Scientist: The target is ferredoxin: MRLSMEEKQALYDYACPNHCNTVTRLKWVTALTVDPERKHRMLALARKIDTEEMEQCYPCFYRCLRSEMERYQQAKQYLHLVEAGTDYEEDMYDEAV

The starting nanobody is: QWQLVESGGGLVQAGGSLRLSCTASGFTLSTIYMGWYRQTAGNEREWVAFITKKGKPDYADSVKGRFTISRDNAKNTVYLQMNSLKPEDTAVYYCAAYDLSEDDYAAFEDDYWGQGTPVTVSS

Modelled complex:
């Protein structure tokens, strides 16, 4: 399955270990979304996840997605610290923990 | 159109409890997913909990273990028992209902949302 970074971020925010519950959460988030374009994209994501194929592979999919997004978030934080420059000591303090 | 009326909000101290109620009319609850969301001024809506038509609950991570959702189909009512309340739980709580059995996902209309029931948790 091919997922955009936006779709991966949405799953990182809302998905849980249970496939049926994740589909239902995505439907709820879709219903709560006010912006029509975001609503449409969230609905499309729910349809991508709501398949028998995804249900069967879901535990592996979920764990791989969370691991990928955790590495992405860590890499993004590192690049921000490098670009920020002057406050590097405070940020290195946080990372040393 | 669906009509939802929330009640049970109020002011409570941190560590306290409240029970919210949502009574629905204009549809049959046995085919409908019911849930709660909450909102503070200027922020996006935050999903809190839902309960399936079979009575299976699910919760946002921020409230899991503290909140319990339940339904009484005979009264067309859904409850949210909120325990161990924190100042971060301060919000207006809204009930929502959706027929997630529809195959056309684009049929998610703006259903009637209640006026909301405010909950304030003081420290």
């Amino acid at each position: 399955m091919r997922l955009s970074m936006e779709e991966k971020q949405a799953l990182y925010d809302y998905a849980c270990p249970n496939h049926c519950n994740t589909v239902t959460r995505l439907k709820w988030v879709t219903a709560l979304t006010v912006d029509p374009e975001r609503k449409h994209r969230m609905l499309a994501l729910a349809r991508k996840i709501d398949t028998e194929e995804m249900e069967q592979c879901y535990p592996c999919f979920y764990r791989c997605l969370r691991s990928e997004m955790e590495r992405y978030q860590q890499a993004k934080q590192y690049l921000h610290l490098v670009e920020a420059g002057t406050d590097y000591e405070e940020d290195m303090y946080d990372e040393a923990v | 159109q669906w009509q939802l009326v929330e009640s049970g909000g109020g002011l409570v101290q941190a560590g306290g409890s409240l029970r919210l109620s949502c009574t629905a009319s204009g549809f049959t609850l046995s085919t409908i997913y019911m849930g709660w969301y909450r909102q503070t001024a200027g922020n996006e809506r935050e999903w809190v909990a839902f309960i399936t038509k079979k009575g299976k609950p699910d919760y946002a991570d921020s409230v899991k273990g503290r909140f319990t959702i339940s339904r009484d189909n005979a009264k067309n009512t859904v409850y949210l028992q909120m325990n161990s309340l924190k100042p971060e739980d301060t919000a207006v709580y809204y009930c929502a209902a959706y027929d997630l059995s529809e195959d056309d996902y684009a049929a998610f209309e703006d259903d009637y949302w209640g006026q909301g029931t405010p909950v304030t948790v003081s420290s």

Where is the site?

Colleague: It is mostly helical, taking in the target's Thr24, Arg25, Lys27, Trp28, Ala31 and Leu32, with Leu43 and Arg47 further along. All structures and outcomes here are computed, and none is measured. Numbering runs sequentially along each chain, without an antibody scheme, and each variant is compared with the parent, the best design so far.

Scientist: What does D58L do in the binder's CDR2?

Colleague: The starting design has no reliable pose, so Asp58 has no assignable contacts. The variant is expected to be a weaker binder. Its pose is also uncertain, leaving the decline unexplained.

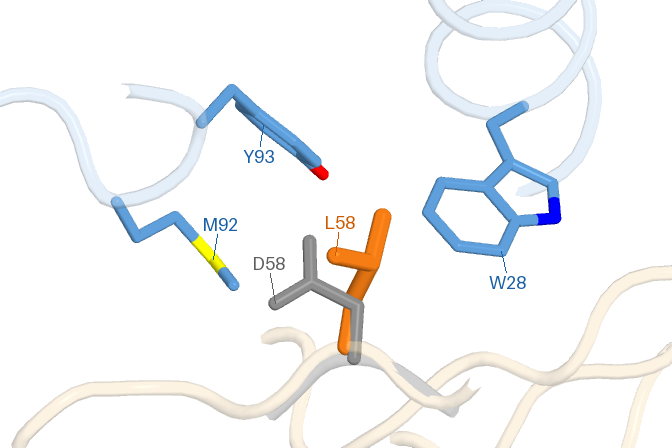
D58L, with the old binder laid onto the new pose, shows the old side chain in gray, the new in orange, and target Trp28, Met92 and Tyr93 in blue. Here and below, any dashes link polar atoms that lie close in one sampled model; the text counts only contacts that most of the models share.

Scientist: And Y98M, in CDR3?

Colleague: Tyr98 likewise has no defined partners. This variant is expected to be a stronger binder and becomes the parent. A credible pose emerges, with Met98 against the target's Lys27, Trp28 and Ala31. A flexible, nonpolar chain probably fits there better than a rigid ring.

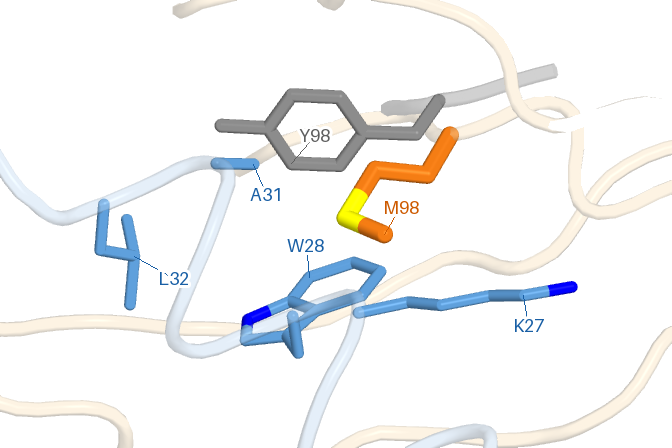
Y98M is shown with target Lys27, Trp28, Ala31 and Leu32.

Scientist: What about Y59F, in CDR2?

Colleague: Tyr59 has a backbone hydrogen bond with the target's Arg25. Predicted binding is about the same, so tyrosine stays. Phe59 only grazes Arg25, and binder Trp113 loses target Ala31, apparently at little cost.

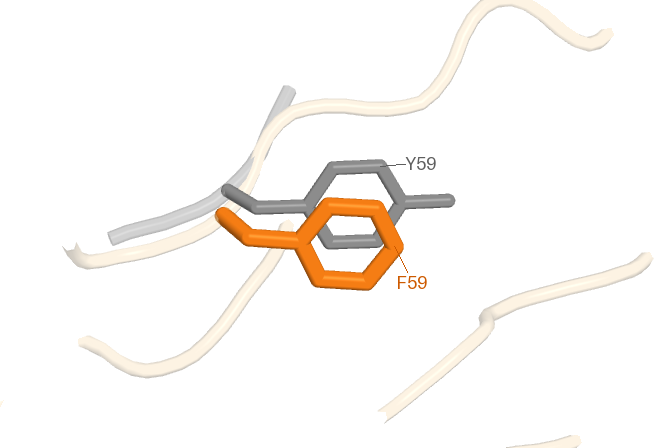
Y59F is shown with no target residue close enough to draw.

Scientist: How does I32Y fare in CDR1?

Colleague: Ile32 has no lasting contact with the target. The variant is expected to be a much stronger binder, and the edit is carried forward. Tyr32 has no lasting contact either, so contacts don't explain the gain; it might help shape the loop.

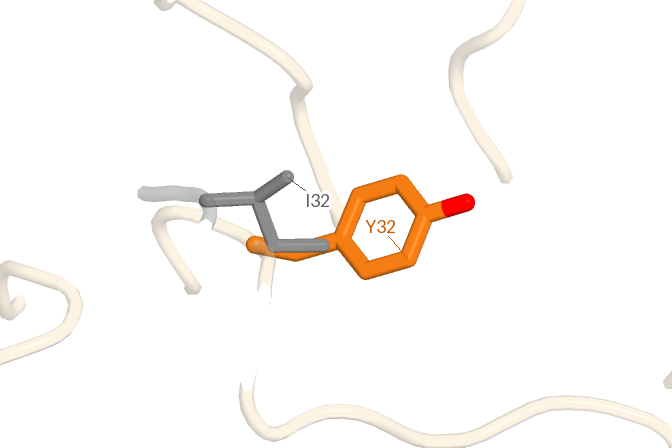
I32Y is shown with no target residue in drawing range.

Scientist: And L29I, in the same loop?

Colleague: Leu29 doesn't consistently touch the target. Expected binding hardly changes, and the parent stands. Ile29 is equally uninvolved, as suits a conservative swap outside the contact surface.

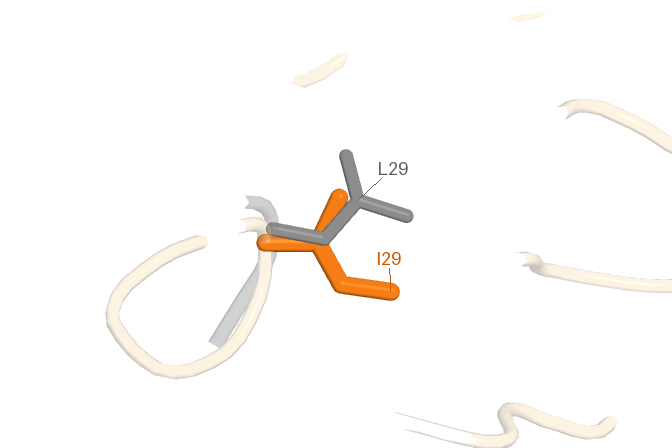
L29I appears without any nearby target residue.

Scientist: What happens with F50L, in CDR2?

Colleague: Phe50 lies against the target's Thr24, Arg25 and Trp28. The variant is expected to be a comparable binder and is not kept. Leu50 holds Thr24 and Trp28, while binder Tyr33 reaches target Trp28, binder Met98 reaches target Leu32, and binder Lys56 hydrogen-bonds to target Asn21. A smaller hydrophobic group seems sufficient.

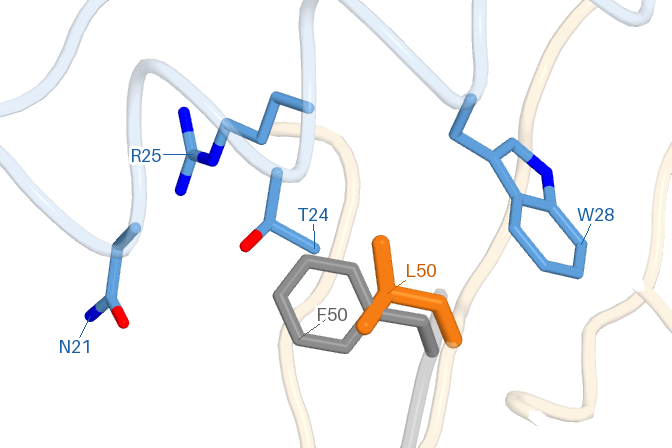
F50L is shown with target Asn21, Thr24, Arg25 and Trp28.

Scientist: What if M98Y puts tyrosine back in CDR3?

Colleague: In this parent, Met98 rests on the target's Trp28 and Ala31. The reversal is expected to give a much weaker binder. Tyr98 meets Lys27 and Trp28 but misses Ala31, and a new contact between binder Trp47 and target Leu32 doesn't compensate. The ring again seems a poorer fit, so methionine stays.

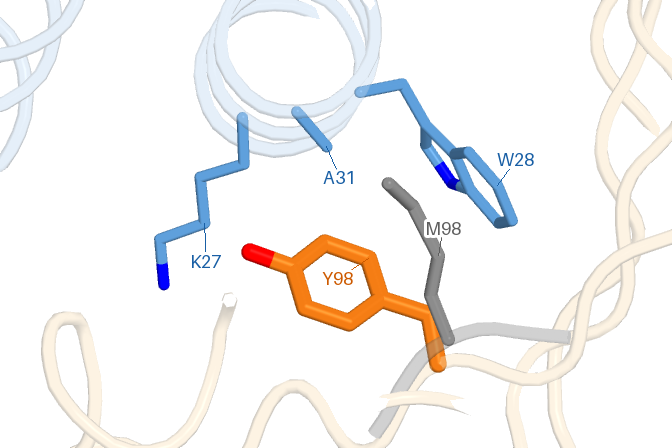
M98Y is shown with target Lys27, Trp28 and Ala31.

Scientist: And Y105W, further along CDR3?

Colleague: Tyr105 touches the target's Lys27, Leu43 and Arg47 and hydrogen-bonds to its Asp50. Predicted binding is essentially level, and the parent is retained. Trp105 keeps no steady contact, though binder Leu100 gains a backbone hydrogen bond to target Lys27, and binder Lys64 nears the similarly charged target Arg25. Tyrosine's contacts may be dispensable, or the new bond may offset their loss.

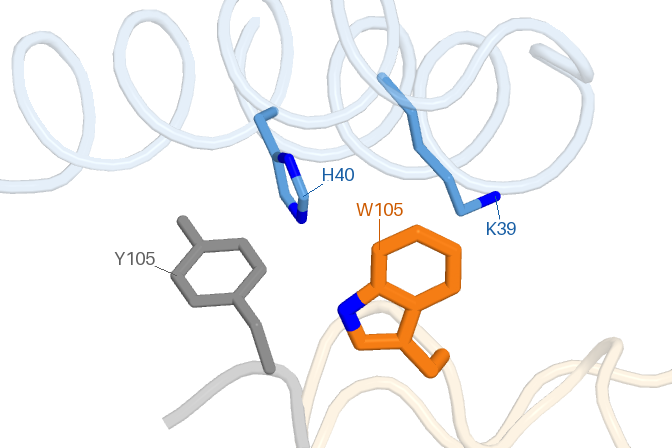
Y105W is shown with target Lys39 and His40, the old binder laid onto the new pose.

Scientist: What does G35L do in CDR1?

Colleague: Gly35 just brushes the target's Trp28. A much weaker binder is expected, so glycine remains. Leu35 contacts target Trp28 and Leu32, but despite some gains elsewhere, binder Trp47 and Ala96 lose Trp28, and binder Phe50 loses target Arg25. Glycine probably leaves room for the target's indole ring, which leucine displaces.

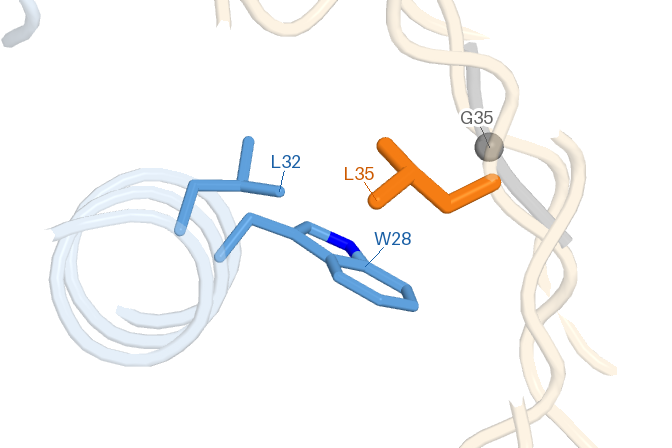
G35L is shown with target Trp28 and Leu32.

Scientist: How about F50G, in CDR2?

Colleague: This removes the ring covering the target's Thr24, Arg25 and Trp28. The variant is expected to be a far weaker binder and is dropped. Gly50 has no stable contact, although the bond between binder Leu100 and target Lys27 appears. Since leucine is tolerated, the position likely needs hydrophobic bulk more than aromaticity.

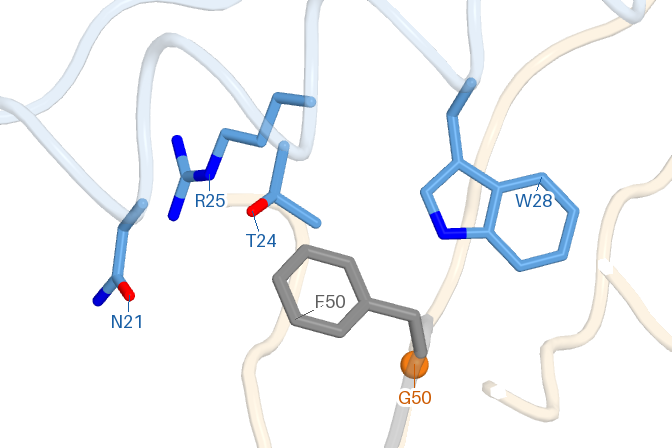
F50G is shown with target Asn21, Thr24, Arg25 and Trp28.

Scientist: And M98Q, in CDR3?

Colleague: It replaces the methionine lying on the target's Trp28 and Ala31. The expectation is a much weaker binder, leaving the parent in place. Gln98 retains only Trp28, and binder Trp113 also loses Ala31. Glutamine is similar in length and flexibility, so its polar amide is the likely problem on this nonpolar patch.

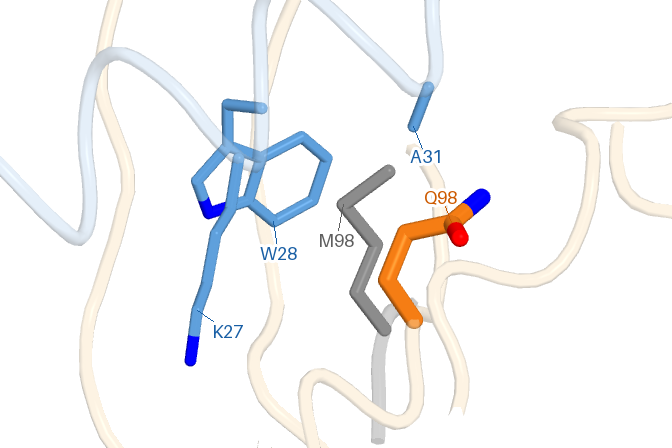
M98Q is shown with target Lys27, Trp28 and Ala31.

Scientist: What comes of M34V, in CDR1?

Colleague: Met34 makes only glancing contact with the target's Trp28. The variant is expected to bind about as well, and is not adopted. Val34 also just skims that ring, suggesting this side chain contributes little directly.

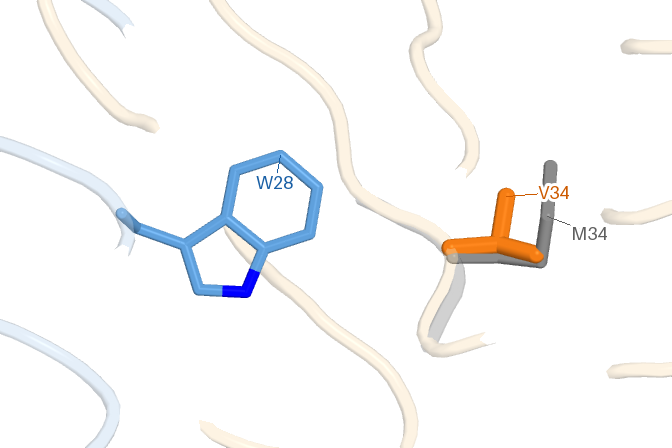
M34V is shown with target Trp28.

Scientist: What about G35W/Y105M/F108I, across CDR1 and CDR3?

Colleague: Gly35 grazes target Trp28, Tyr105 engages target Lys27, Leu43, Arg47 and Asp50, and Phe108 sits on target Thr30 and Ala31. The combination is expected to be a far weaker binder and is set aside. No dependable pose remains. Crowding at position 35 would agree with G35L, but no single edit can be blamed.

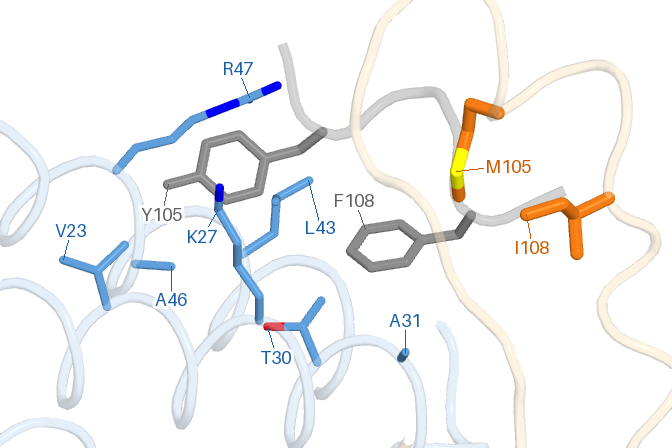
Y105M/F108I is shown with the variant laid onto the earlier design's pose, beside target residues including Lys27, Thr30, Ala31, Leu43 and Arg47.

Scientist: How does Y33W do in CDR1?

Colleague: Tyr33 leans on the target's Thr24. This one is expected to be a weaker binder, so tyrosine stays. Trp33 still touches Thr24, and binder Leu100 gains its backbone bond to target Lys27. Those contacts don't explain the decline, though the larger ring may be awkward to accommodate.

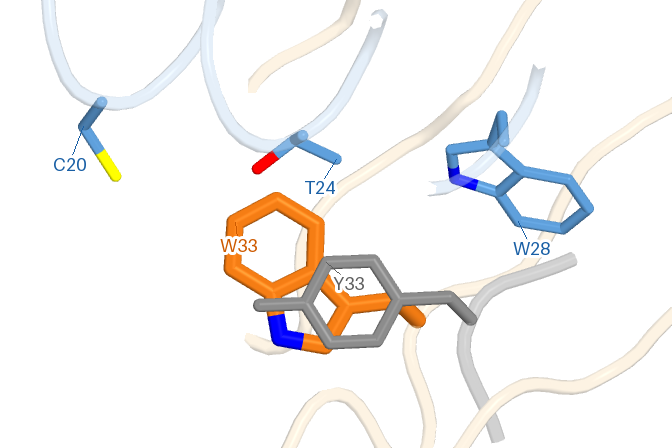
Y33W is shown with target Cys20, Thr24 and Trp28.

Scientist: And Y33S?

Colleague: Starting from the same tyrosine on target Thr24, predicted binding is roughly unchanged, and the parent holds. Ser33 gives up Thr24 and only brushes target Trp28. The position appears to tolerate shrinking better than growing.

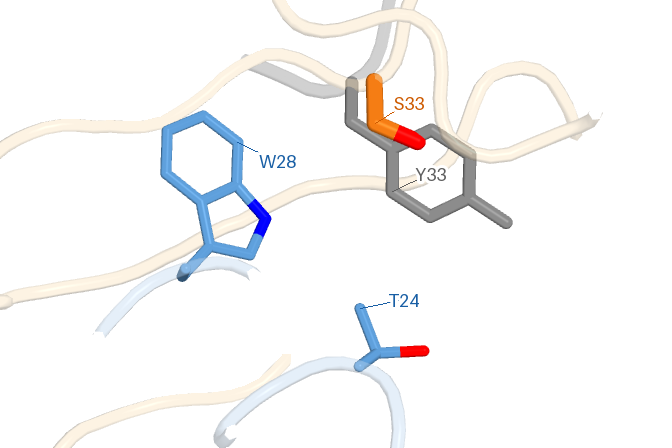
Y33S is shown with target Thr24 and Trp28.

Scientist: What does K53N/Y59E/D111I do?

Colleague: Lys53 in CDR2 and Asp111 in CDR3 have no steady target partners, while Tyr59 has its backbone bond with target Arg25. The variant is expected to be a stronger binder and becomes the parent. Asn53 stays uninvolved, Glu59 keeps the bond, and Ile111 grazes target Ala31. Binder Asp61 gains a salt bridge to Arg25, though binder Lys64 brings a positive charge close, and binder Phe108 reaches target Lys27. More negative charge around Arg25 may help, but the edits share the credit.

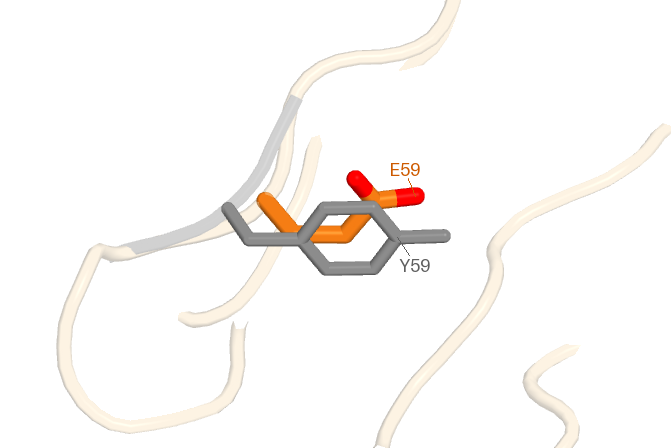
Y59E is shown with no target residue near enough to draw.

Scientist: And M34I/E59Y/L100P, with an edit in each CDR?

Colleague: Met34 skims target Trp28, Glu59 has the backbone bond with target Arg25, and Leu100 rests on target Lys27. A weaker binder is expected, so none is kept. Ile34 and Tyr59 preserve those contacts, but Pro100 loses Lys27. Binder Asp61 also loses its salt bridge to Arg25, while binder Lys64 moves away from that arginine. The lost bridge or proline's constraint on the backbone could be responsible; the effects aren't separated.

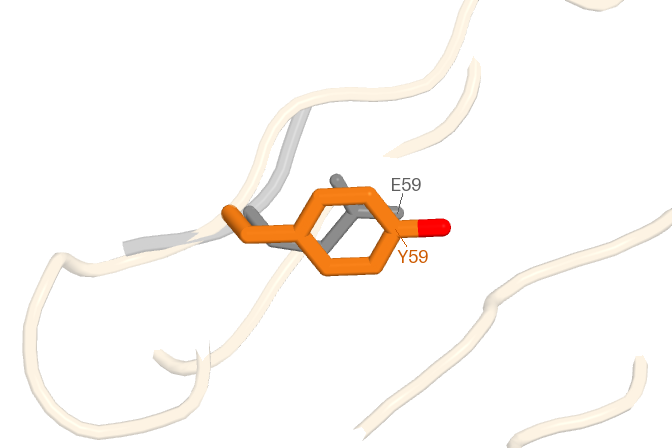
E59Y is shown with no target residue within drawing distance.

Scientist: Which design is best overall?

Colleague: The one carrying I32Y/K53N/Y59E/Y98M/D111I. It is expected to be a much stronger binder than the start, and its interface is confidently modelled. Its sequence is: QWQLVESGGGLVQAGGSLRLSCTASGFTLSTYYMGWYRQTAGNEREWVAFITNKGKPDEADSVKGRFTISRDNAKNTVYLQMNSLKPEDTAVYYCAAMDLSEDDYAAFEDIYWGQGTPVTVSS

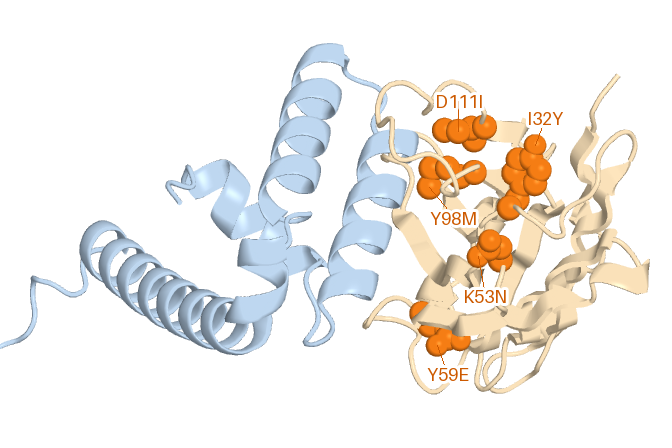
The whole final complex shows the target in pale blue and the binder in pale orange, with side chains that differ from the start as orange spheres.

Scientist: So what does this target want from a binder?

Colleague: The predictions favor a nonpolar cradle for the target's Trp28, formed by binder Trp47, Phe50, Ala96 and Met98, with Gly35 apparently leaving space. Position 98 does best with flexible, hydrophobic methionine, and position 50 needs bulk, from phenylalanine or leucine. Framework Tyr37, Arg45 and Trp113 cover the target's Leu32.

Around that core, they favor acidic partners for the target's arginines: binder Asp58 and Asp61 pair with Arg25, and binder Glu44 with Arg38. Binder Leu100, Tyr105 and Phe108 surround target Lys27, although position 105 tolerates tryptophan. Tyrosine is strongly preferred over isoleucine at binder position 32, despite making no steady contact.

In the binder, the predictions argue against bulk at 35, glycine at 50, tyrosine or glutamine at 98, tryptophan at 33 and, from an uncertain pose, leucine at 58.